Biochemist: The target is tRNA 5-methylaminomethyl-2-thiouridine synthase TusB.

Target sequence: MLHIIKSEAGFQQAKTYLKKGDDVLFVESACYLAMSVDTTQEWQCYFLEQDMDARGLVTEGRKSLQVTDFKGFVELTERHIASTTWD

Starting nanobody sequence: EVQLVESGGGLVKPGGSLRLSCAASGFTFDDYIMAWFRQAPGKEREFVSAIRSSGRTFKADSVKGRFTISRDNAKNSLYLQMNSLRAEDTAVYYCARQSRYYLSNSALFIGYWGQGTLVTVSS

All structures and binding effects discussed here are predictions, not measurements.

The first trial is Y101A, in the nanobody's CDR3, numbering each chain sequentially. What happens?

Structural biologist: The variant is predicted to bind far more weakly than the starting design. Tyr101 rests against the target's Lys71, Gly72 and Glu75, all on a helix. With alanine, no reliable binding arrangement emerges, which suggests that a methyl group cannot replace the ring's broad surface. The starting design remains the current lead.

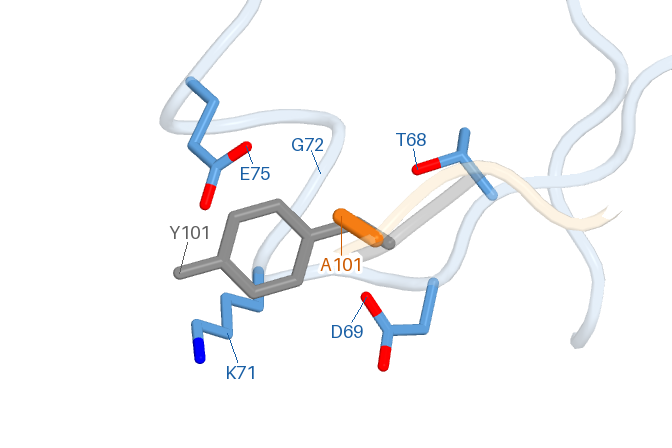
Y101A is shown with the old side chain gray, the new one orange, and target residues including Lys71, Gly72 and Glu75 blue. These views use one predicted model apiece and draw its polar contacts as dashes; a bond that most other predictions lack is treated as absent in the text.

Biochemist: What does F58Y do in CDR2?

Structural biologist: It is predicted to be advantageous. Phe58 lies against the target's Glu49, and tyrosine keeps that contact while adding a hydrogen bond, a natural pairing of hydroxyl and carboxylate. That seems to outweigh losses elsewhere: the binder's Tyr102 stops packing against target Glu75, and its Asn105 loses a hydrogen bond to the target's Leu65 backbone. This variant becomes the current lead.

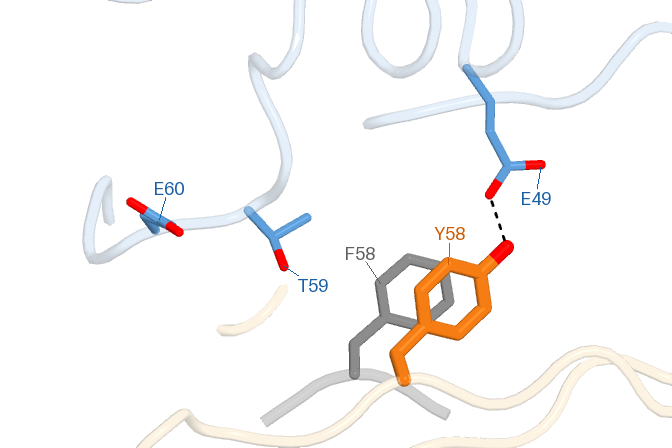
F58Y is shown with target residues Glu49, Thr59 and Glu60.

Biochemist: And R56K, in the same loop?

Structural biologist: That is predicted to be tolerated, with binding about unchanged. Lysine, like arginine, lies against the target's Glu49 and forms salt bridges with Glu49 and Asp53. Either positive side chain appears to suit this acidic patch. The current lead keeps Arg56.

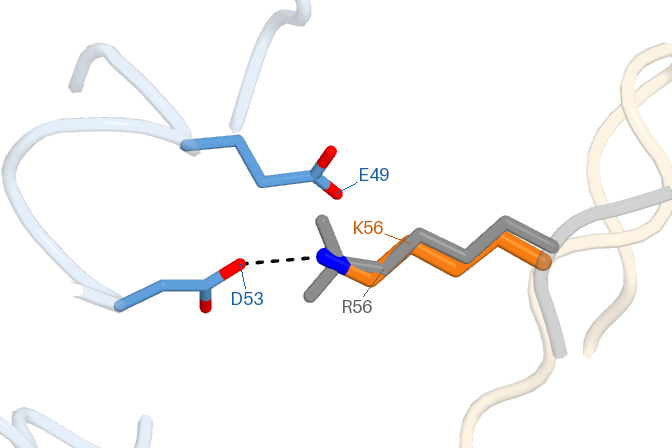
R56K appears beside target residues Glu49 and Asp53.

Biochemist: How does R52Y, also in CDR2, fare?

Structural biologist: It is predicted to be severely damaging. Arg52 forms salt bridges with the target's Glu49 and Asp69, rests against Asp69, and hydrogen-bonds to the Val67 backbone. The tyrosine variant cannot be placed on the target with confidence, plausibly because a neutral ring cannot pair with those acids as arginine does.

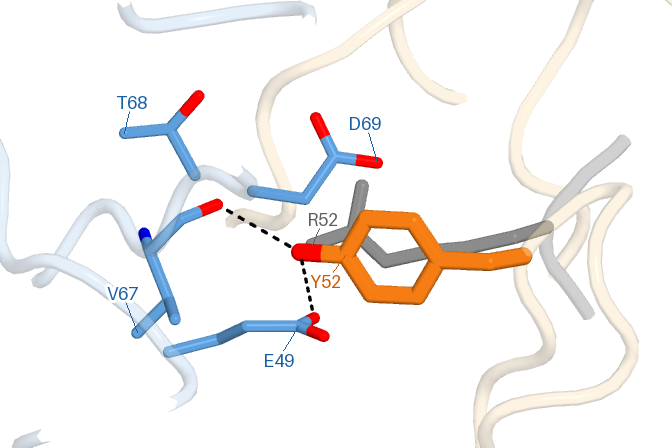
R52Y is drawn with target residues Glu49, Val67, Thr68 and Asp69.

Biochemist: What about Y102G in CDR3?

Structural biologist: This variant is predicted to bind much more weakly. Tyr102 nestles among the target's Tyr46, Thr68, Gly72 and Leu76, hydrogen-bonding to Glu75, Arg79 and the Gly72 backbone. Glycine only grazes Tyr46, Val67 and Thr68. The binder's neighbouring Tyr101 also loses its packing against target Lys71 and Gly72, so one ring may help position the other.

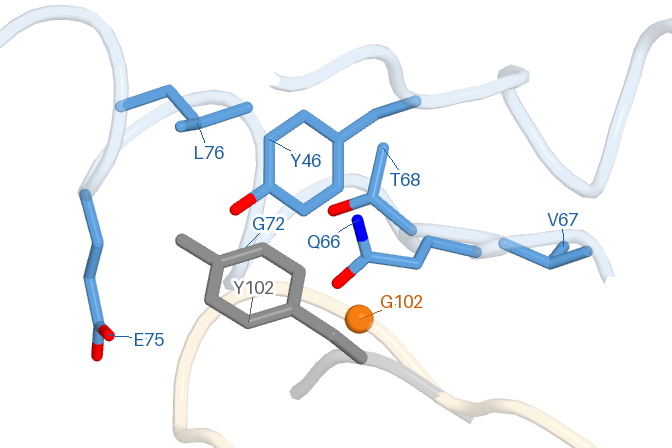
Y102G is shown among target residues including Tyr46, Thr68, Gly72, Glu75 and Leu76.

Biochemist: Back in CDR2, what comes of R52S?

Structural biologist: It is predicted to be highly damaging, and no dependable complex emerges. Serine can form hydrogen bonds, but it is uncharged and probably too short to reproduce arginine's links to the target's Glu49, Asp69 and Val67.

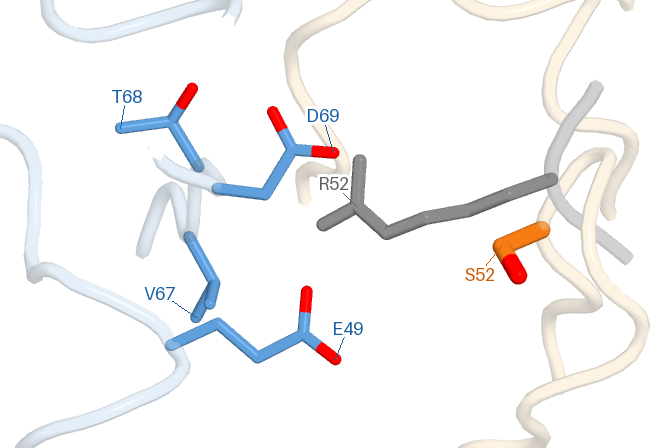
R52S appears with target residues Glu49, Val67, Thr68 and Asp69.

Biochemist: And putting an amide in that loop, with Y58N?

Structural biologist: The nanobody is predicted to bind far more weakly. Tyr58 both lies against target Glu49 and hydrogen-bonds to it, whereas the asparagine variant has no convincing placement. Since phenylalanine supports a complex here, the ring is probably the main requirement and the hydroxyl a bonus.

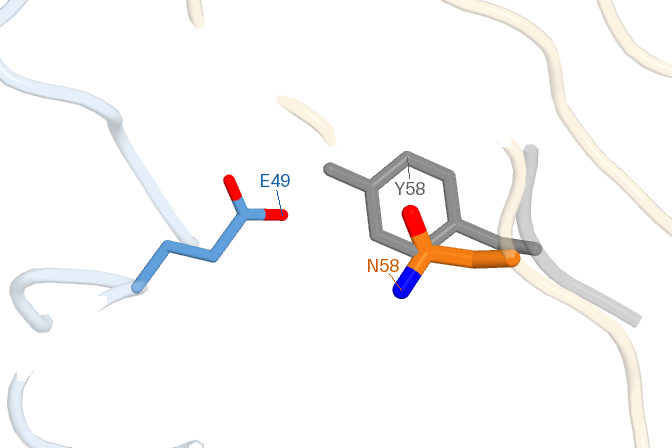
Y58N is shown beside the target's Glu49.

Biochemist: How does Y102L compare with the current lead?

Structural biologist: It is predicted to bind more weakly. Leucine still contacts the target's Tyr46, Thr68 and Gly72, but loses Leu76 and tyrosine's hydrogen bonds. Other contacts shift too: the binder's Leu103 settles against target Val67, its Asn105 trades a bond to the target backbone at Thr59 for bonds at Lys63 and Leu65, and its Arg52 stops packing against target Asp69. Partly filling the site may explain why leucine costs less than glycine.

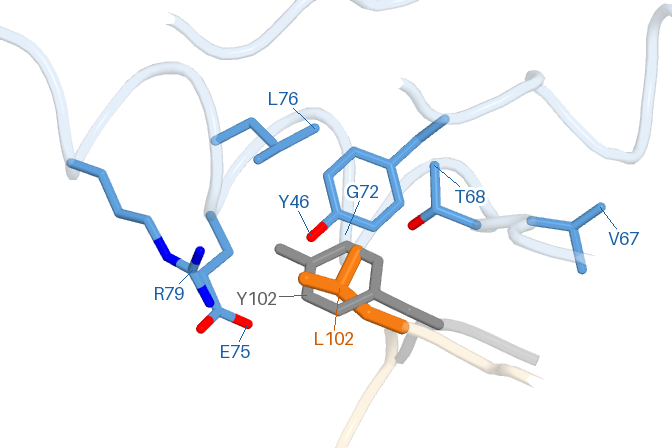
Y102L is drawn among target residues including Tyr46, Thr68, Gly72, Leu76 and Arg79.

Biochemist: Farther along CDR3, what does L108F do?

Structural biologist: The mutation is predicted to be tolerated, with no clear gain or loss. Leu108 only brushes the target's Ser64, and phenylalanine finds no consistent contact, so the larger hydrophobic group apparently goes unused. It is not carried forward.

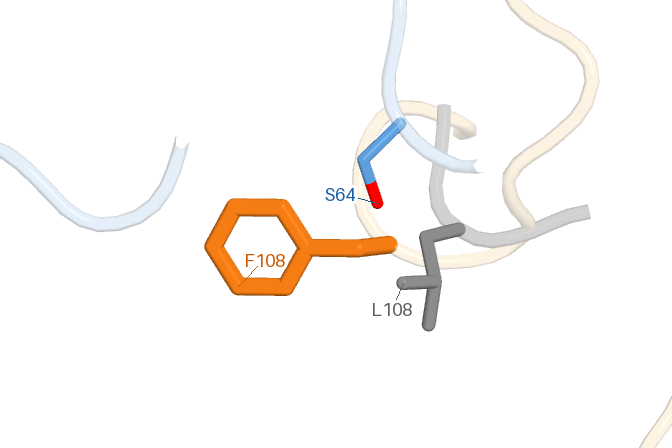
L108F appears with the target's Ser64.

Biochemist: And next door, F109I?

Structural biologist: That is predicted to be very damaging. Phe109 lies over the target's Ser64 and Gln66, and with isoleucine the binding arrangement becomes uncertain. Both side chains are hydrophobic, so shape may be the difference, with a flat ring covering this surface better than a branched chain.

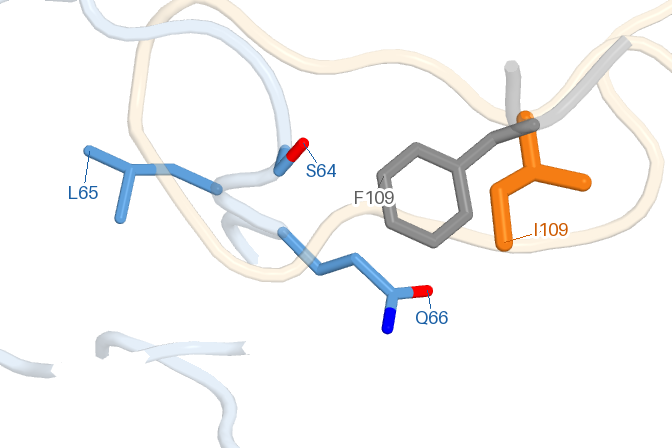
F109I is laid onto the earlier design's pose, with target residues Ser64, Leu65 and Gln66.

Biochemist: What is the result for Y101G?

Structural biologist: It is predicted to bind much more weakly. The ring's contacts with the target helix give way to hydrogen bonds from the glycine backbone to target Glu75 and the Asp69 backbone. The binder's Ser99, Arg100 and Tyr102 also gain contacts with Glu75, while its Arg52 and Tyr102 lose their bonds to the target backbone at Val67 and Gly72, respectively. The new contacts apparently cannot compensate for the missing ring and those lost bonds.

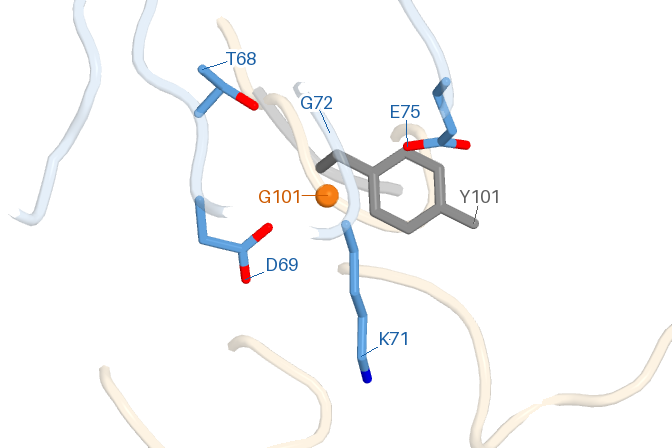
Y101G is shown with target residues including Asp69, Lys71, Gly72 and Glu75.

Biochemist: What happens when L108E puts an acid into CDR3?

Structural biologist: The variant is predicted to bind more tightly. Where leucine hardly reaches the target's Ser64, glutamate sits against it and forms a hydrogen bond. Given that phenylalanine adds nothing here, the likely benefit is a polar partner for the serine hydroxyl. Glu108 joins Tyr58 in the current lead.

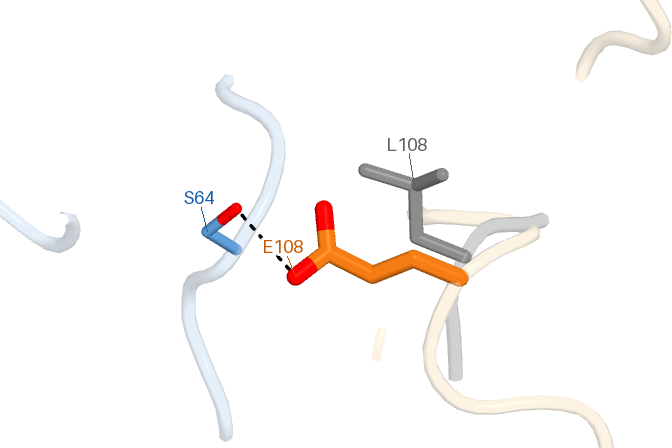
L108E is drawn beside the target's Ser64.

Biochemist: How does R52S behave on this new background?

Structural biologist: Again it is predicted to be severely damaging. Arg52 still links the target's Glu49, Asp69 and Val67 in the current lead, and the serine variant has no trustworthy placement. The added bond from the binder's Glu108 does not seem to make those links dispensable.

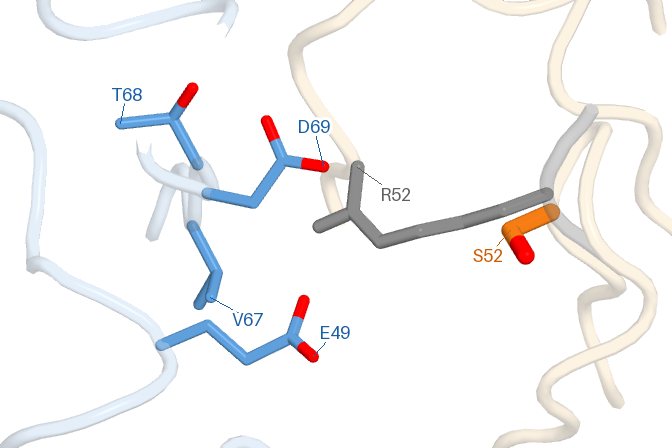
R52S is shown with target residues Glu49, Val67, Thr68 and Asp69.

Biochemist: And R52G?

Structural biologist: It too is predicted to bind far more weakly, with no well-defined complex. Glycine has no side chain to offer the target's Glu49 and Asp69. Tyrosine, serine and glycine differ widely in size yet fare alike, which points to arginine's charge and reach.

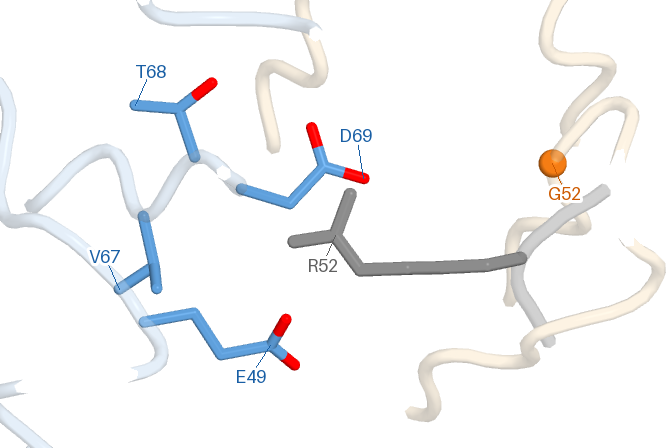
R52G appears alongside target residues Glu49, Val67, Thr68 and Asp69.

Biochemist: What about Y101S, which keeps a hydroxyl at that CDR3 position?

Structural biologist: It is predicted to be highly damaging. Tyrosine covers the target's Lys71, Gly72 and Glu75, while the serine variant cannot be positioned reliably. Together with alanine and glycine, this suggests that a small residue cannot cover enough of the helix, with or without a hydroxyl.

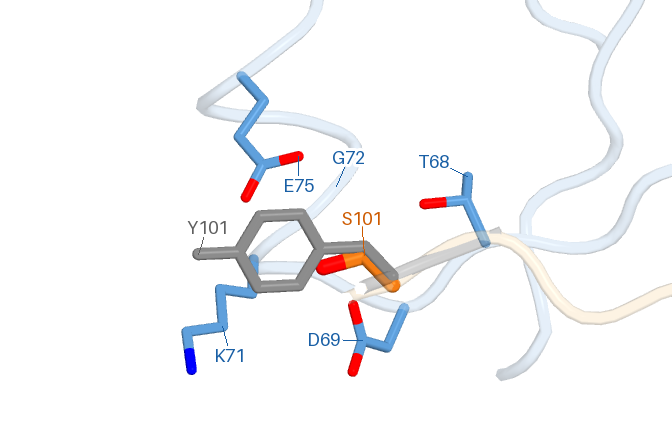
Y101S is drawn with target residues including Lys71, Gly72 and Glu75.

Biochemist: How does N105Y, in the middle of CDR3, turn out?

Structural biologist: It is predicted to be advantageous. In the current lead, Asn105 only skims the target's Thr59 and Gly61. Tyrosine lies along Val58, Thr59 and Glu60, probably because its larger surface reaches more of that target loop. The binder also gains hydrogen bonds from its Asp61 backbone to target Glu60, and from its Glu108 to the target's Ser64 backbone. This variant takes over as the current lead.

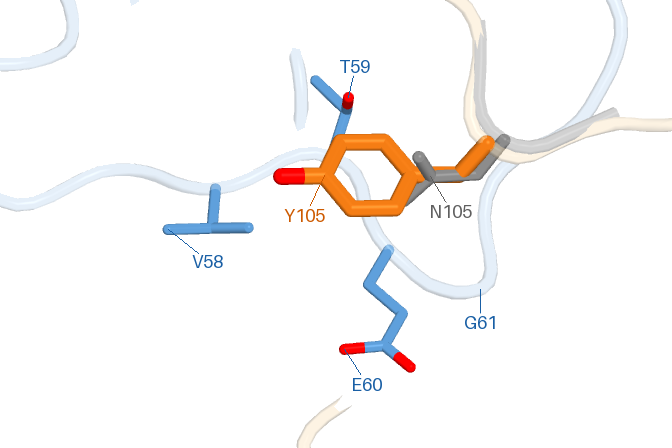
N105Y is shown with target residues Val58, Thr59, Glu60 and Gly61.

Biochemist: What does the adjacent mutation S106T do?

Structural biologist: It is predicted to be tolerated, leaving binding much the same. Ser106 makes only glancing contact with the target's Arg62 and Lys63. Threonine, with its extra methyl group, rests against Lys63, but that contact brings no evident benefit. Ser106 stays.

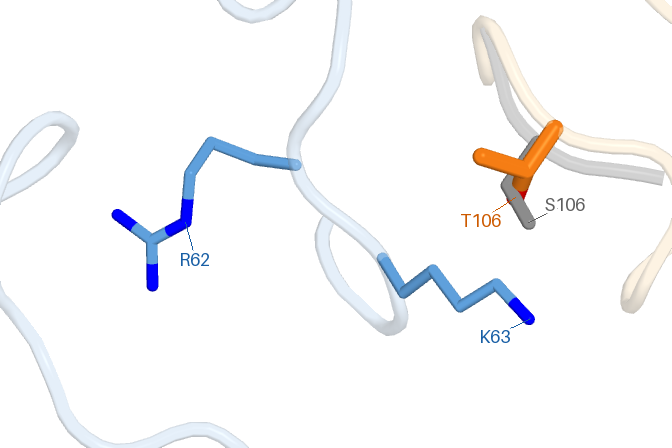
S106T appears beside target residues Arg62 and Lys63.

Biochemist: And Y102N?

Structural biologist: That variant is predicted to bind more weakly. Asparagine keeps contact with the target's Tyr46 and Gln66 and hydrogen-bonds to Thr68, all on strands. It loses tyrosine's contacts with Gly72, Glu75, Leu76 and Arg79 on the helix, so it seems too short to span both surfaces. Tyr102 is retained.

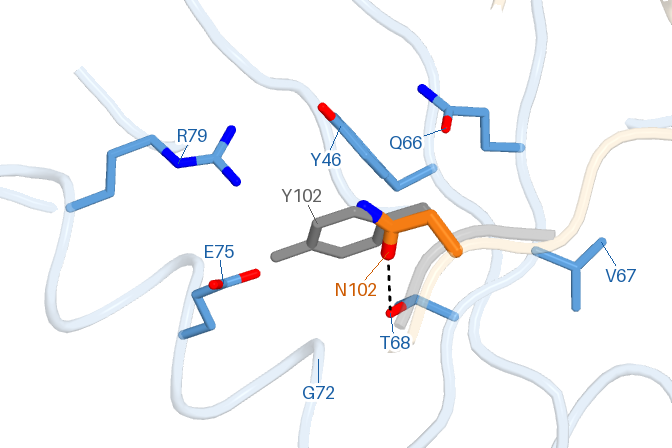
Y102N is drawn among target residues including Tyr46, Gln66, Thr68, Glu75 and Arg79.

Biochemist: Which design is best overall?

Structural biologist: The one carrying F58Y+N105Y+L108E. It is predicted to bind far more tightly than the starting nanobody, and its interface is modelled with confidence.

Final sequence: EVQLVESGGGLVKPGGSLRLSCAASGFTFDDYIMAWFRQAPGKEREFVSAIRSSGRTYKADSVKGRFTISRDNAKNSLYLQMNSLRAEDTAVYYCARQSRYYLSYSAEFIGYWGQGTLVTVSS

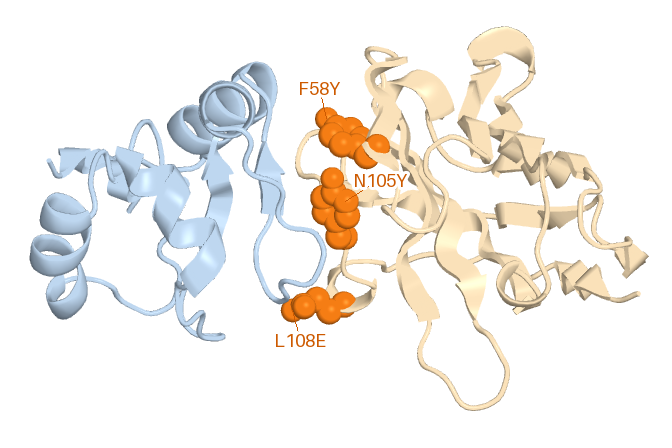
The final complex is shown with the target pale blue, the binder pale orange, and the side chains that differ from the start as orange spheres.

Biochemist: So what does this target want from a binder?

Structural biologist: In CDR2, the predictions favor positive charge facing the target's Glu49, Asp53 and Asp69: arginine at binder position 52, and arginine or lysine at 56. Beside them, position 58 prefers an aromatic ring, especially a tyrosine that can hydrogen-bond to target Glu49.

In CDR3, they favor broad aromatic side chains. The binder's Tyr101 covers the target helix, Tyr102 spans strands and helix while making hydrogen bonds, Tyr105 lies along the loop around target Thr59, and Phe109 covers target Ser64 and Gln66. Glutamate at binder position 108 suits Ser64 better than either hydrophobic residue tried, while 106 accepts serine or threonine. The binder's Leu103 pairs backbone to backbone with target Val67, though no trial tests its side chain.

The largest predicted losses come from neutral replacements for Arg52, small residues at 101, glycine at 102, asparagine at 58 and isoleucine at 109. Leucine or asparagine at 102 costs less, but the predictions still favor keeping the whole tyrosine.